Side-chain replacements in a nanobody modelled against ribosomal protein L7ae

The target was 50S ribosomal protein L7ae from a Nitrosopumilales archaeon: MAKILEKAVKDGMKEGKCIMGTKQAITSVKNSKLIVLSNSIPQDALEKIRGAAKNGKVSTIDFNGSSVELGKLCGVQYRVSTLSLSSMNESDLKSILKESKREVE

The starting binder was a 121-residue nanobody, numbered sequentially rather than by an antibody scheme: QVQLVESGGGLVQAGGSLRLSCAASGFTGPIVQMHWYRQAPGKEREWVAAIFVDEDVTHYADSVKGRFTISRDNAKNTVYLQMNSLKPEDTAVYYCNVWGYLSPDRLDSYWGQGTQVTVSS

The two are predicted to dock like this:
């Protein structure tokens, strides 16, 4: 369900419900519905965000693309390593998480 | 109560300049990101420029690089968009979107009402 994730990110950007940046994703974890990670995120940043997400009981999803590609998806012309969605359709969230587990197999 | 008030729009001839302002009030903690978006008639809203406050970094859409400058006034919680060498394609309603803290662990964003920019050829 890469298409559902892409739609959720695009909709979040239009509505101002995406905050970009590892620091901001960590500090706003309480307000987050989903944290999206590029495949080019540095290891130390990845460990920090995954720890914060676990403590805040917020799901993370790996975006199948680099920070350049995630930035492009967001409609911006800068790299986005991490973004946090503060609002999203619960049905879409469940679908994204279910598909993500199936893809790991 | 957070409020964002955009101003500075208007009618200008191609090649002219305008300076947009977005004054933010009601944030109880730091503002961390400020963005300008625009929406032309019949088109979807598109991102124009961003300022990341803590990193002190600005970013621009390719269509406006070299012509537009985003800046802010720390003392007044105001973000600006200086628009030079304006083109008819820049005609749009311009919106500010500002992320800031409402408490030490609550970060939220707000939109302004928009200000019209019309560039005549």
């Amino acid at each position: 369900m890469a298409k559902i994730l892409e739609k959720a990110v695009k909709d979040g950007m239009k509505e101002g419900k995406c905050i970009m940046g590892t620091k901001q994703a960590i500090t706003s974890v309480k307000n987050s519905k989903l944290i999206v990670l590029s495949n080019s995120i540095p290891q130390d940043a990845l460990e920090k965000i995954r720890g914060a997400a676990k403590n805040g009981k917020v799901s993370t999803i790996d975006f199948n693309g680099s920070s350049v590609e995630l930035g492009k998806l967001c409609g911006v012309q800068y790299r986005v390593s991490t973004l946090s969605l503060s609002s999203m359709n619960e049905s879409d969230l469940k679908s994204i998480l279910k598909e993500s587990k199936r893809e790991v197999e | 109560q957070v409020q964002l008030v955009e101003s500075g729009g208007g009618l200008v001839q191609a090649g002219g300049s305008l300076r947009l302002s977005c004054a933010a009030s009601g944030f109880t903690g730091p503002i961390v990101q400020m963005h300008w978006y625009r929406q032309a008639p019949g088109k979807e809203r598109e991102w124009v420029a961003a300022i990341f406050v803590d990193e002190d970094v600005t970013h621009y859409a390719d269509s406006v690089k070299g012509r537009f400058t985003i800046s802010r006034d720390n003392a007044k919680n105001t973000v600006y968009l200086q628009m030079n060498s304006l083109k008819p394609e820049d005609t749009a309603v311009y919106y500010c979107n500002v992320w800031g803290y409402l408490s030490p662990d609550r970060l939220d964003s707000y939109w302004g009402q928009g200000t019209q920019v019309t560039v005549s050829s």

The site centred on a target strand, C18 to M20, flanked by helical residues including E15, K23 and Q24, and by loops carrying K17, K30, N31 and V76 to Y78. Initially, the binder's CDR1 met the strand and Q24, CDR2 reached K23 and Y78, and CDR3 extended from G16 to N31. Framework residues covered E15 and the Y78 loop.

All structures and outcomes described here were computed, and none was tested by experiment. Each variant was built on the best design so far, termed the working design, and compared with it.

1. R106Y/L107F altered CDR3, where R106 grazed target N31, and L107 packed against I19 and S28 and hydrogen-bonded through its backbone to N31. Following these replacements, the binder was predicted to bind about as tightly as before, and neither was retained. Y106 rested against N31, while F107 merely reproduced the leucine's contacts.

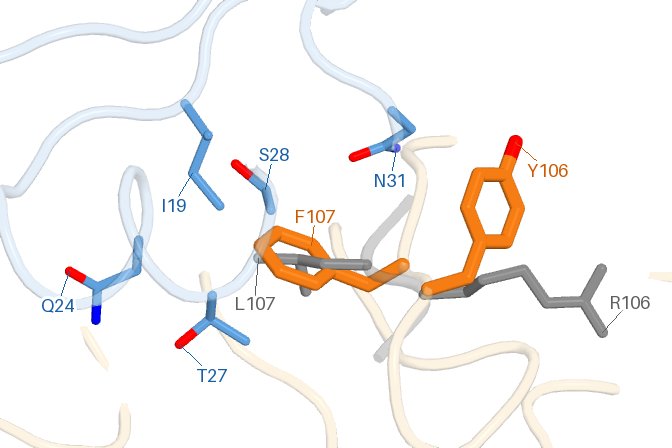
R106Y/L107F near target I19, S28 and N31, with old side chains in gray, new ones in orange and target residues in blue. Here and below, any dashes link polar atoms that lie close in one sampled model; a bond that most other predictions lack is treated as absent in the text.

2. Q33W/H35W enlarged two CDR1 residues. Q33 had contacted target I19 and hydrogen-bonded to the M20 backbone, while H35 lightly touched M20 and Y78. Compared with the working design, the variant showed a loss of predicted affinity. Both tryptophans reached M20, but the hydrogen bond disappeared, as did the salt bridge from binder D54 to target K23. Added bulk apparently did not compensate for these polar contacts.

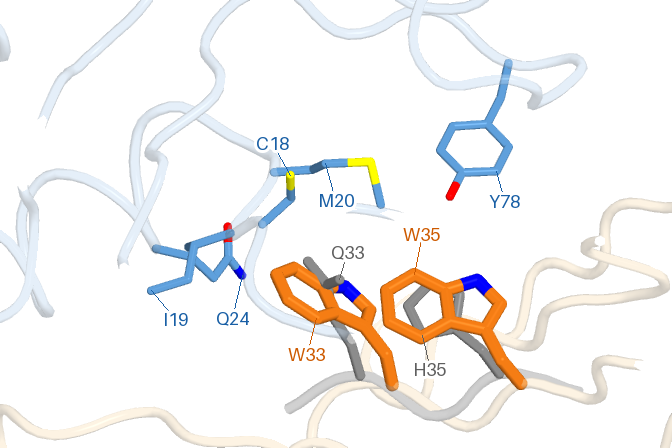
Q33W/H35W beside target I19, M20, Q24 and Y78.

3. F52L/D108K replaced a CDR2 phenylalanine lying against target Y78 and a CDR3 aspartate with no steady contact. In this variant the modelled association was stronger, and it became the working design. L52 still met Y78, now joined by binder H35, while K108 found no partner. The smaller leucine may have let its neighbours settle closer, although neither replacement was tested alone.

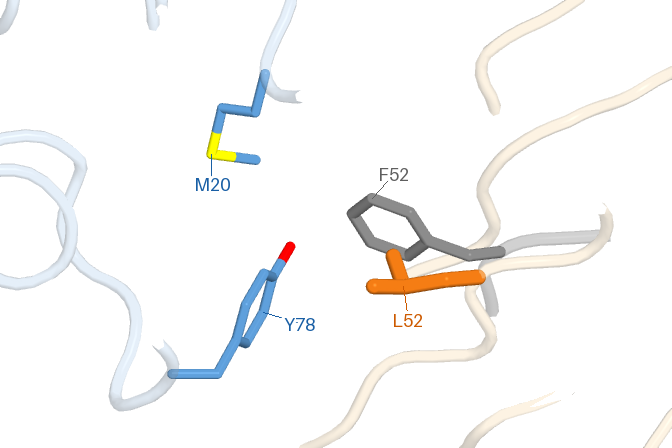
F52L beside target M20 and Y78.

4. L52D/V57I changed that leucine, which contacted target Y78, and a CDR2 valine with no stable partner. With both applied, binding was expected to weaken. Neither new residue engaged the target, and binder H35 also left Y78. A short, charged aspartate was probably a poor substitute for nonpolar contact with the ring.

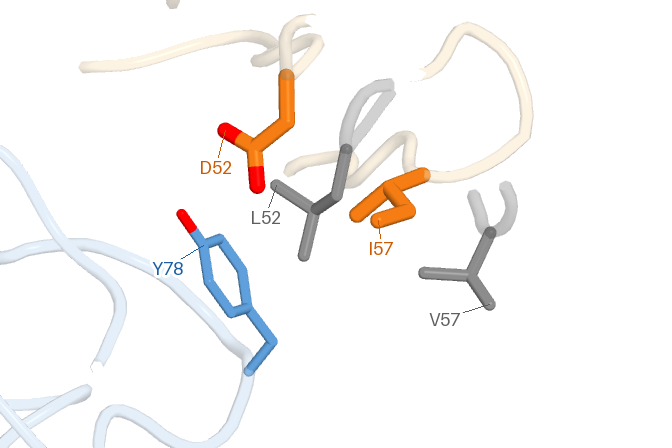
L52D/V57I with target Y78.

5. Q33L/W99L removed the glutamine hydrogen-bonded to the target's M20 backbone and the CDR3 tryptophan covering G16, C18 and I19. The prediction for binding was a large loss. The variant could not be placed on the target with confidence, so its contacts were unknown. Leucine lacks both glutamine's amide and tryptophan's broad ring, and either omission could have mattered.

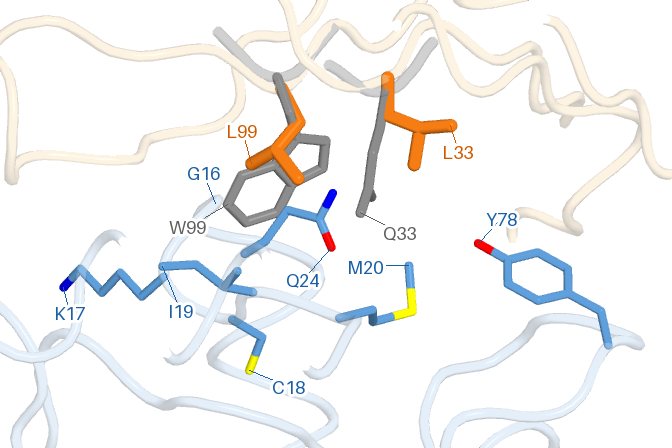
Q33L/W99L laid onto the earlier design's pose, near target G16 to M20.

6. D105E lengthened a CDR3 residue whose backbone hydrogen-bonded to target N31. After the replacement, the binder was predicted to hold the target about as tightly, and D105 was kept. E105 preserved that bond and added packing and a salt bridge with K30. Solvent exposure may have made this ion pair worth little.

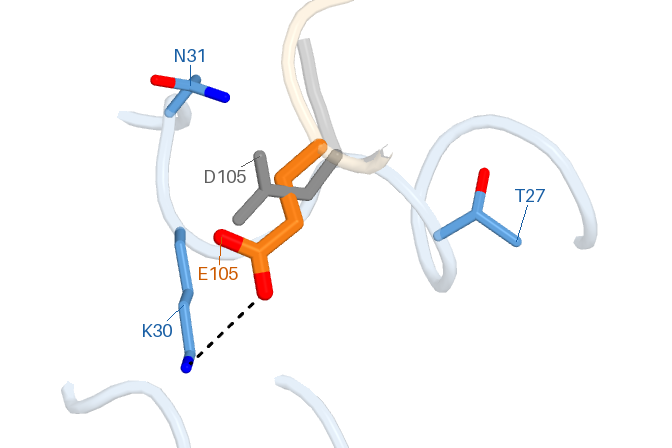
D105E near target T27, K30 and N31.

7. L107F was next made alone, at a leucine then lying against target I19 and Q24. Relative to the working design, the binder gained predicted affinity, and F107 was carried forward. It kept both contacts and added a backbone hydrogen bond to S28, while binder W99 reached M13 and M20. The ring plausibly filled the space better here; its neutral result in variant 1 came with a different background and an accompanying replacement.

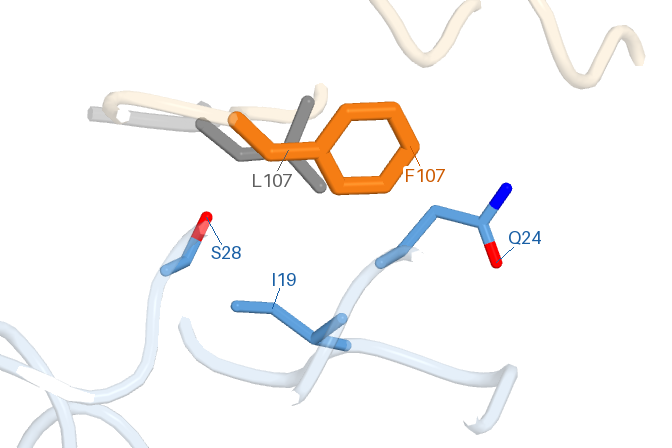
L107F beside target I19, Q24 and S28.

8. D54N neutralised the CDR2 aspartate that formed a salt bridge with target K23. In this variant the computed interaction was weaker. The pose shifted, N54 only brushed Q24, and binder W99 lost I19 and M20. Asparagine seemingly gave up the ion pair without supplying anything in exchange.

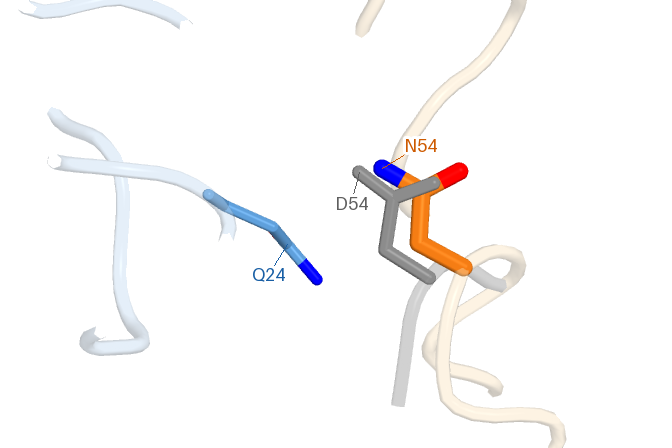
D54N near target Q24, with the old binder laid onto the new pose.

9. V57E introduced a charge at a CDR2 position lacking steady target contact. With it applied, binding was expected to persist essentially unchanged, and the valine stayed. E57 also remained clear of the target, which probably explained the tolerance.

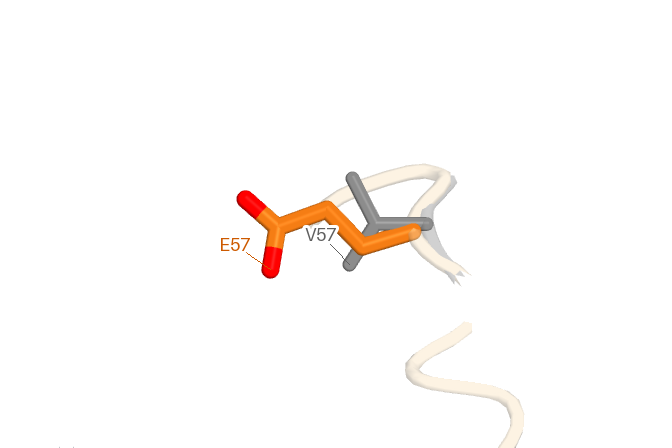
V57E, with no target residue close enough to be drawn.

10. H59Y replaced a CDR2 histidine resting against target Y78. The predicted effect on binding was a loss. Y59 still met Y78, and binder A50 joined it, while binder D105 lost its backbone bond to target N31. These contacts did not clearly explain the decline.

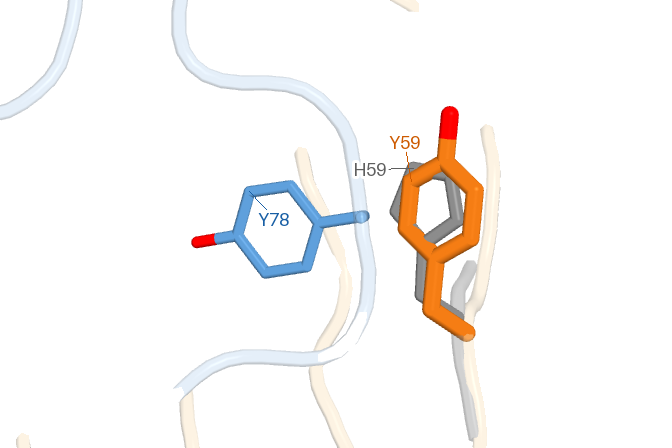
H59Y beside target Y78.

11. D54L returned to the aspartate paired with target K23. Following this replacement, the binder was predicted to bind more tightly, and it became the working design. In a shifted pose, L54 packed against Q24 and T27 and hydrogen-bonded through its backbone to Q24, while binder Q33 gained a bond to the target's C18 backbone. The salt bridge thus appeared dispensable if exchanged for packing on the helix, which asparagine had not provided.

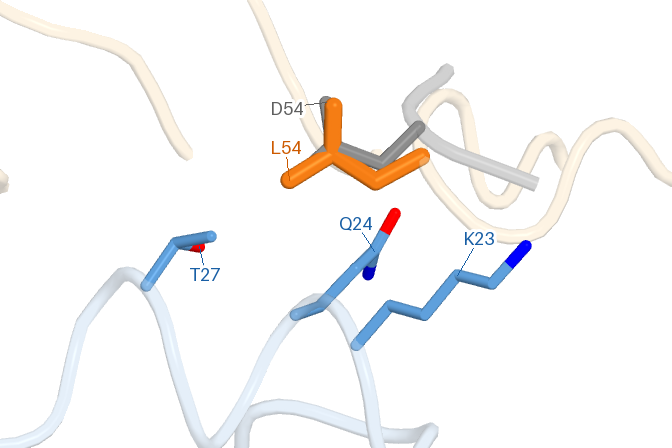
D54L near target K23, Q24 and T27, with the old binder laid onto the new pose.

12. V32S/W99I altered a CDR1 valine touching target Q24 and the tryptophan that contacted K17, I19 and S86 and hydrogen-bonded to the G16 and C18 backbones. Against the working design, the variant showed reduced predicted affinity. S32 made only glancing contacts, I99 retained just I19, and binder W111 lost target E15. Removal of the indole was a likely cause, although it was not isolated.

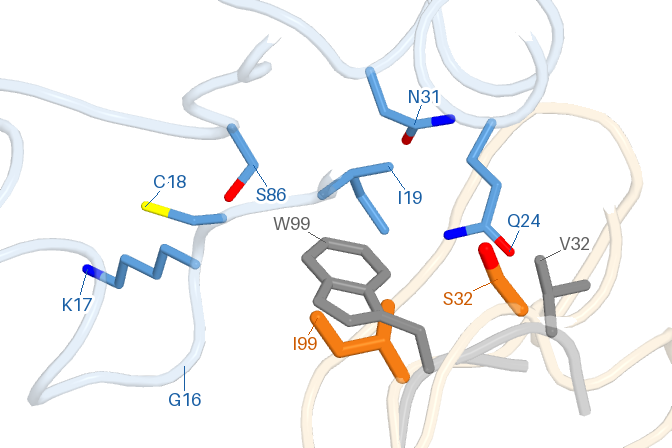
V32S/W99I near target G16 to I19, Q24 and S86.

13. L52R/D105Y replaced the leucine lying against target M20 and Y78 and the aspartate then paired with K30. In this variant the modelled association was far weaker. R52 kept only Y78, Y105 touched K30 without a salt bridge, and binder Q33 lost C18 and I19. A charge may again have been unwelcome at position 52, though the tyrosine could have contributed.

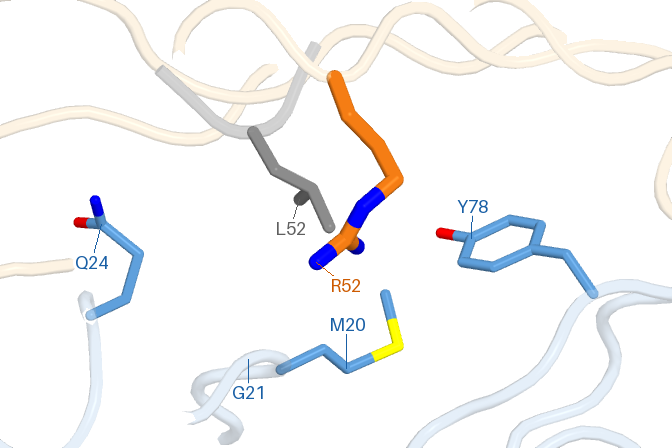
L52R near target M20, G21, Q24 and Y78.

14. A50E enlarged a CDR2 alanine in contact with target Y78. With it applied, binding was expected to weaken greatly. E50 hydrogen-bonded to Y78, but binder H35 lost its own bond to that residue, and framework W47 lost target Q77. Crowding and burial of a charge probably outweighed the new bond.

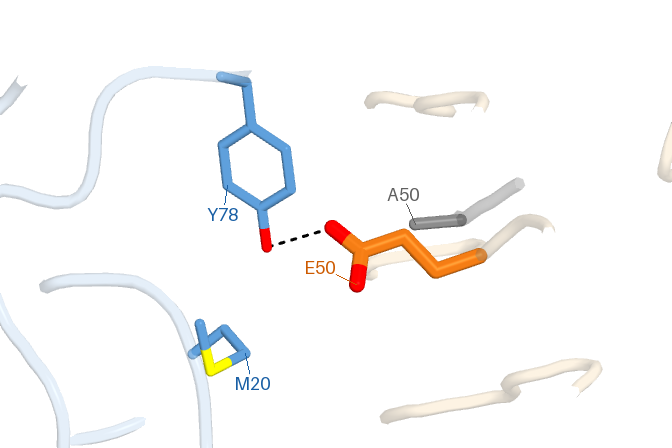
A50E beside target M20 and Y78.

15. L54Y placed an aromatic ring where leucine packed against target Q24 and T27. The prediction was a loss of binding strength. Y54 kept the same local contacts, but binder W99 lost its bonds to the target's G16 and C18 backbones. The larger ring may have disturbed the fit across the site.

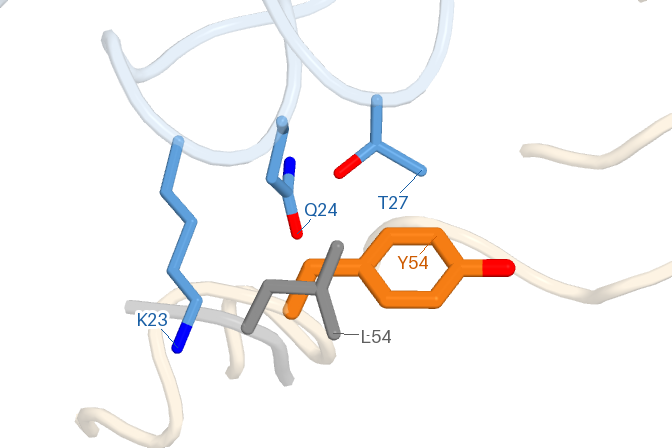
L54Y beside target K23, Q24 and T27.

16. E55G removed a CDR2 side chain that lay against target G21, K23 and Q24 and hydrogen-bonded to the backbones of T22, K23 and Q24. Following the replacement, the binder was predicted to bind far less tightly. G55 made no steady contact, and binder H35 and L52 both lost target Y78. The glutamate had probably capped the start of the helix, where exposed backbone NH groups suit a carboxylate.

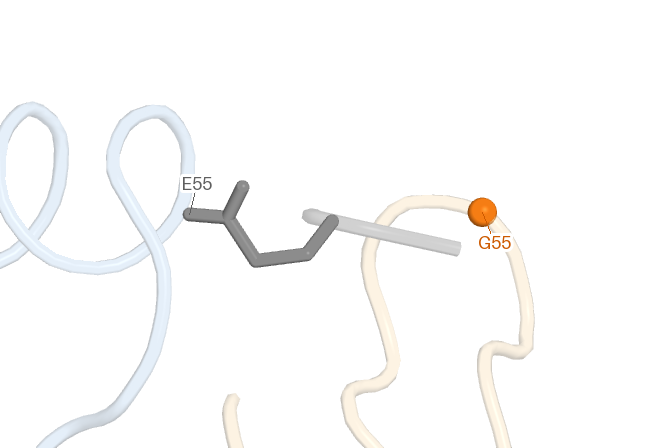
E55G, with the old binder laid onto the new pose and no target residue close enough to be drawn.

17. V32K/K108D replaced the valine against target Q24 and restored the original aspartate in place of an unengaged lysine. Compared with the working design, the variant gained predicted affinity, and both replacements were adopted. K32 scarcely reached Q24, whereas D108 now formed a salt bridge with target K17. That pairing may have helped, but the two effects were not separated.

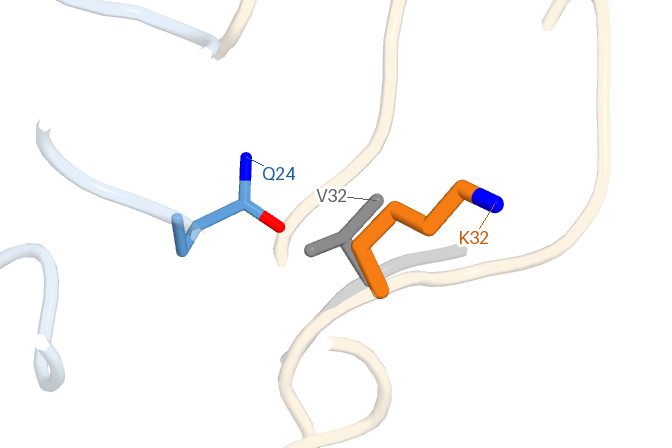
V32K near target Q24.

18. K32R/D108E conserved the charges of the lysine grazing target Q24 and the aspartate paired with K17. In this variant the modelled interaction was about as strong, and the working design stood. R32 packed against Q24, while E108 lost the salt bridge. Either the effects cancelled or that bridge contributed little.

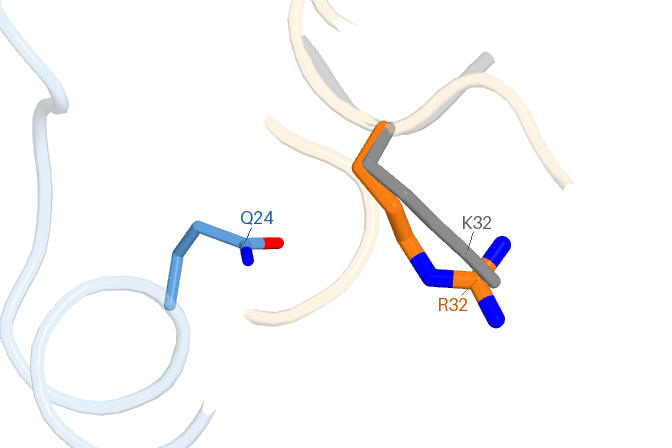
K32R near target Q24.

19. R106H replaced a CDR3 arginine in marginal contact with target N31. With it applied, binding was expected to remain about the same, and the arginine was kept. H106 was equally peripheral, suggesting that this side chain mattered little.

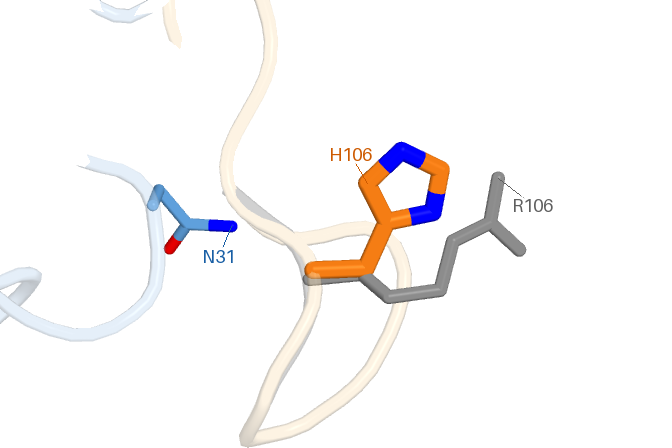
R106H near target N31.

The best design overall was variant 17, which differed from the start by V32K/F52L/D54L/L107F. It had a confidently modelled interface and was predicted to bind far better than the starting nanobody.

Its sequence was: QVQLVESGGGLVQAGGSLRLSCAASGFTGPIKQMHWYRQAPGKEREWVAAILVLEDVTHYADSVKGRFTISRDNAKNTVYLQMNSLKPEDTAVYYCNVWGYLSPDRFDSYWGQGTQVTVSS

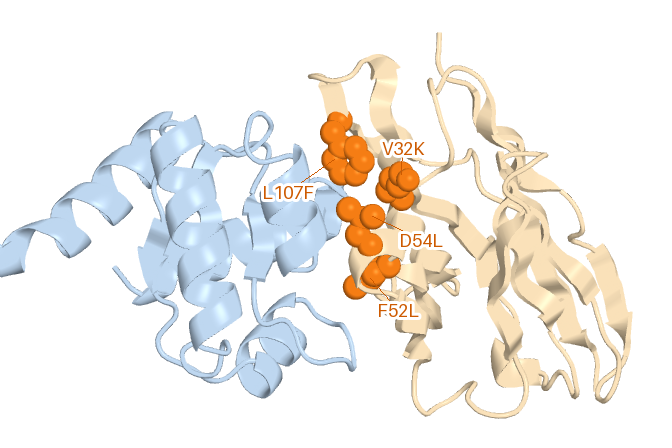
The final complex, with the target in pale blue, the binder in pale orange and side chains differing from the start as orange spheres.

Taken together, the predictions favored a binder that combined hydrogen bonds to the target's backbone with closely fitted packing. Binder Q33 and W99 supplied both along target G16 to M20, supported by S109 and framework W111, although Q33 and W99 were only ever replaced in paired changes. The target helix beginning near T22 favored a capping glutamate at binder position 55, a medium-sized nonpolar leucine at 54 and an aromatic phenylalanine at 107. Around target Y78, the preferred binder residues were a small alanine at 50, leucine at 52 and histidines at 35 and 59, beside framework W47.

The predictions disfavored charges at binder positions 50 and 52, tyrosine at 54 or 59, asparagine at 54, paired tryptophans in CDR1, and smaller side chains at 55 or 99. Positions 57 and 106 appeared tolerant, and salt bridges to target K17 and K30 offered no clear benefit on their own.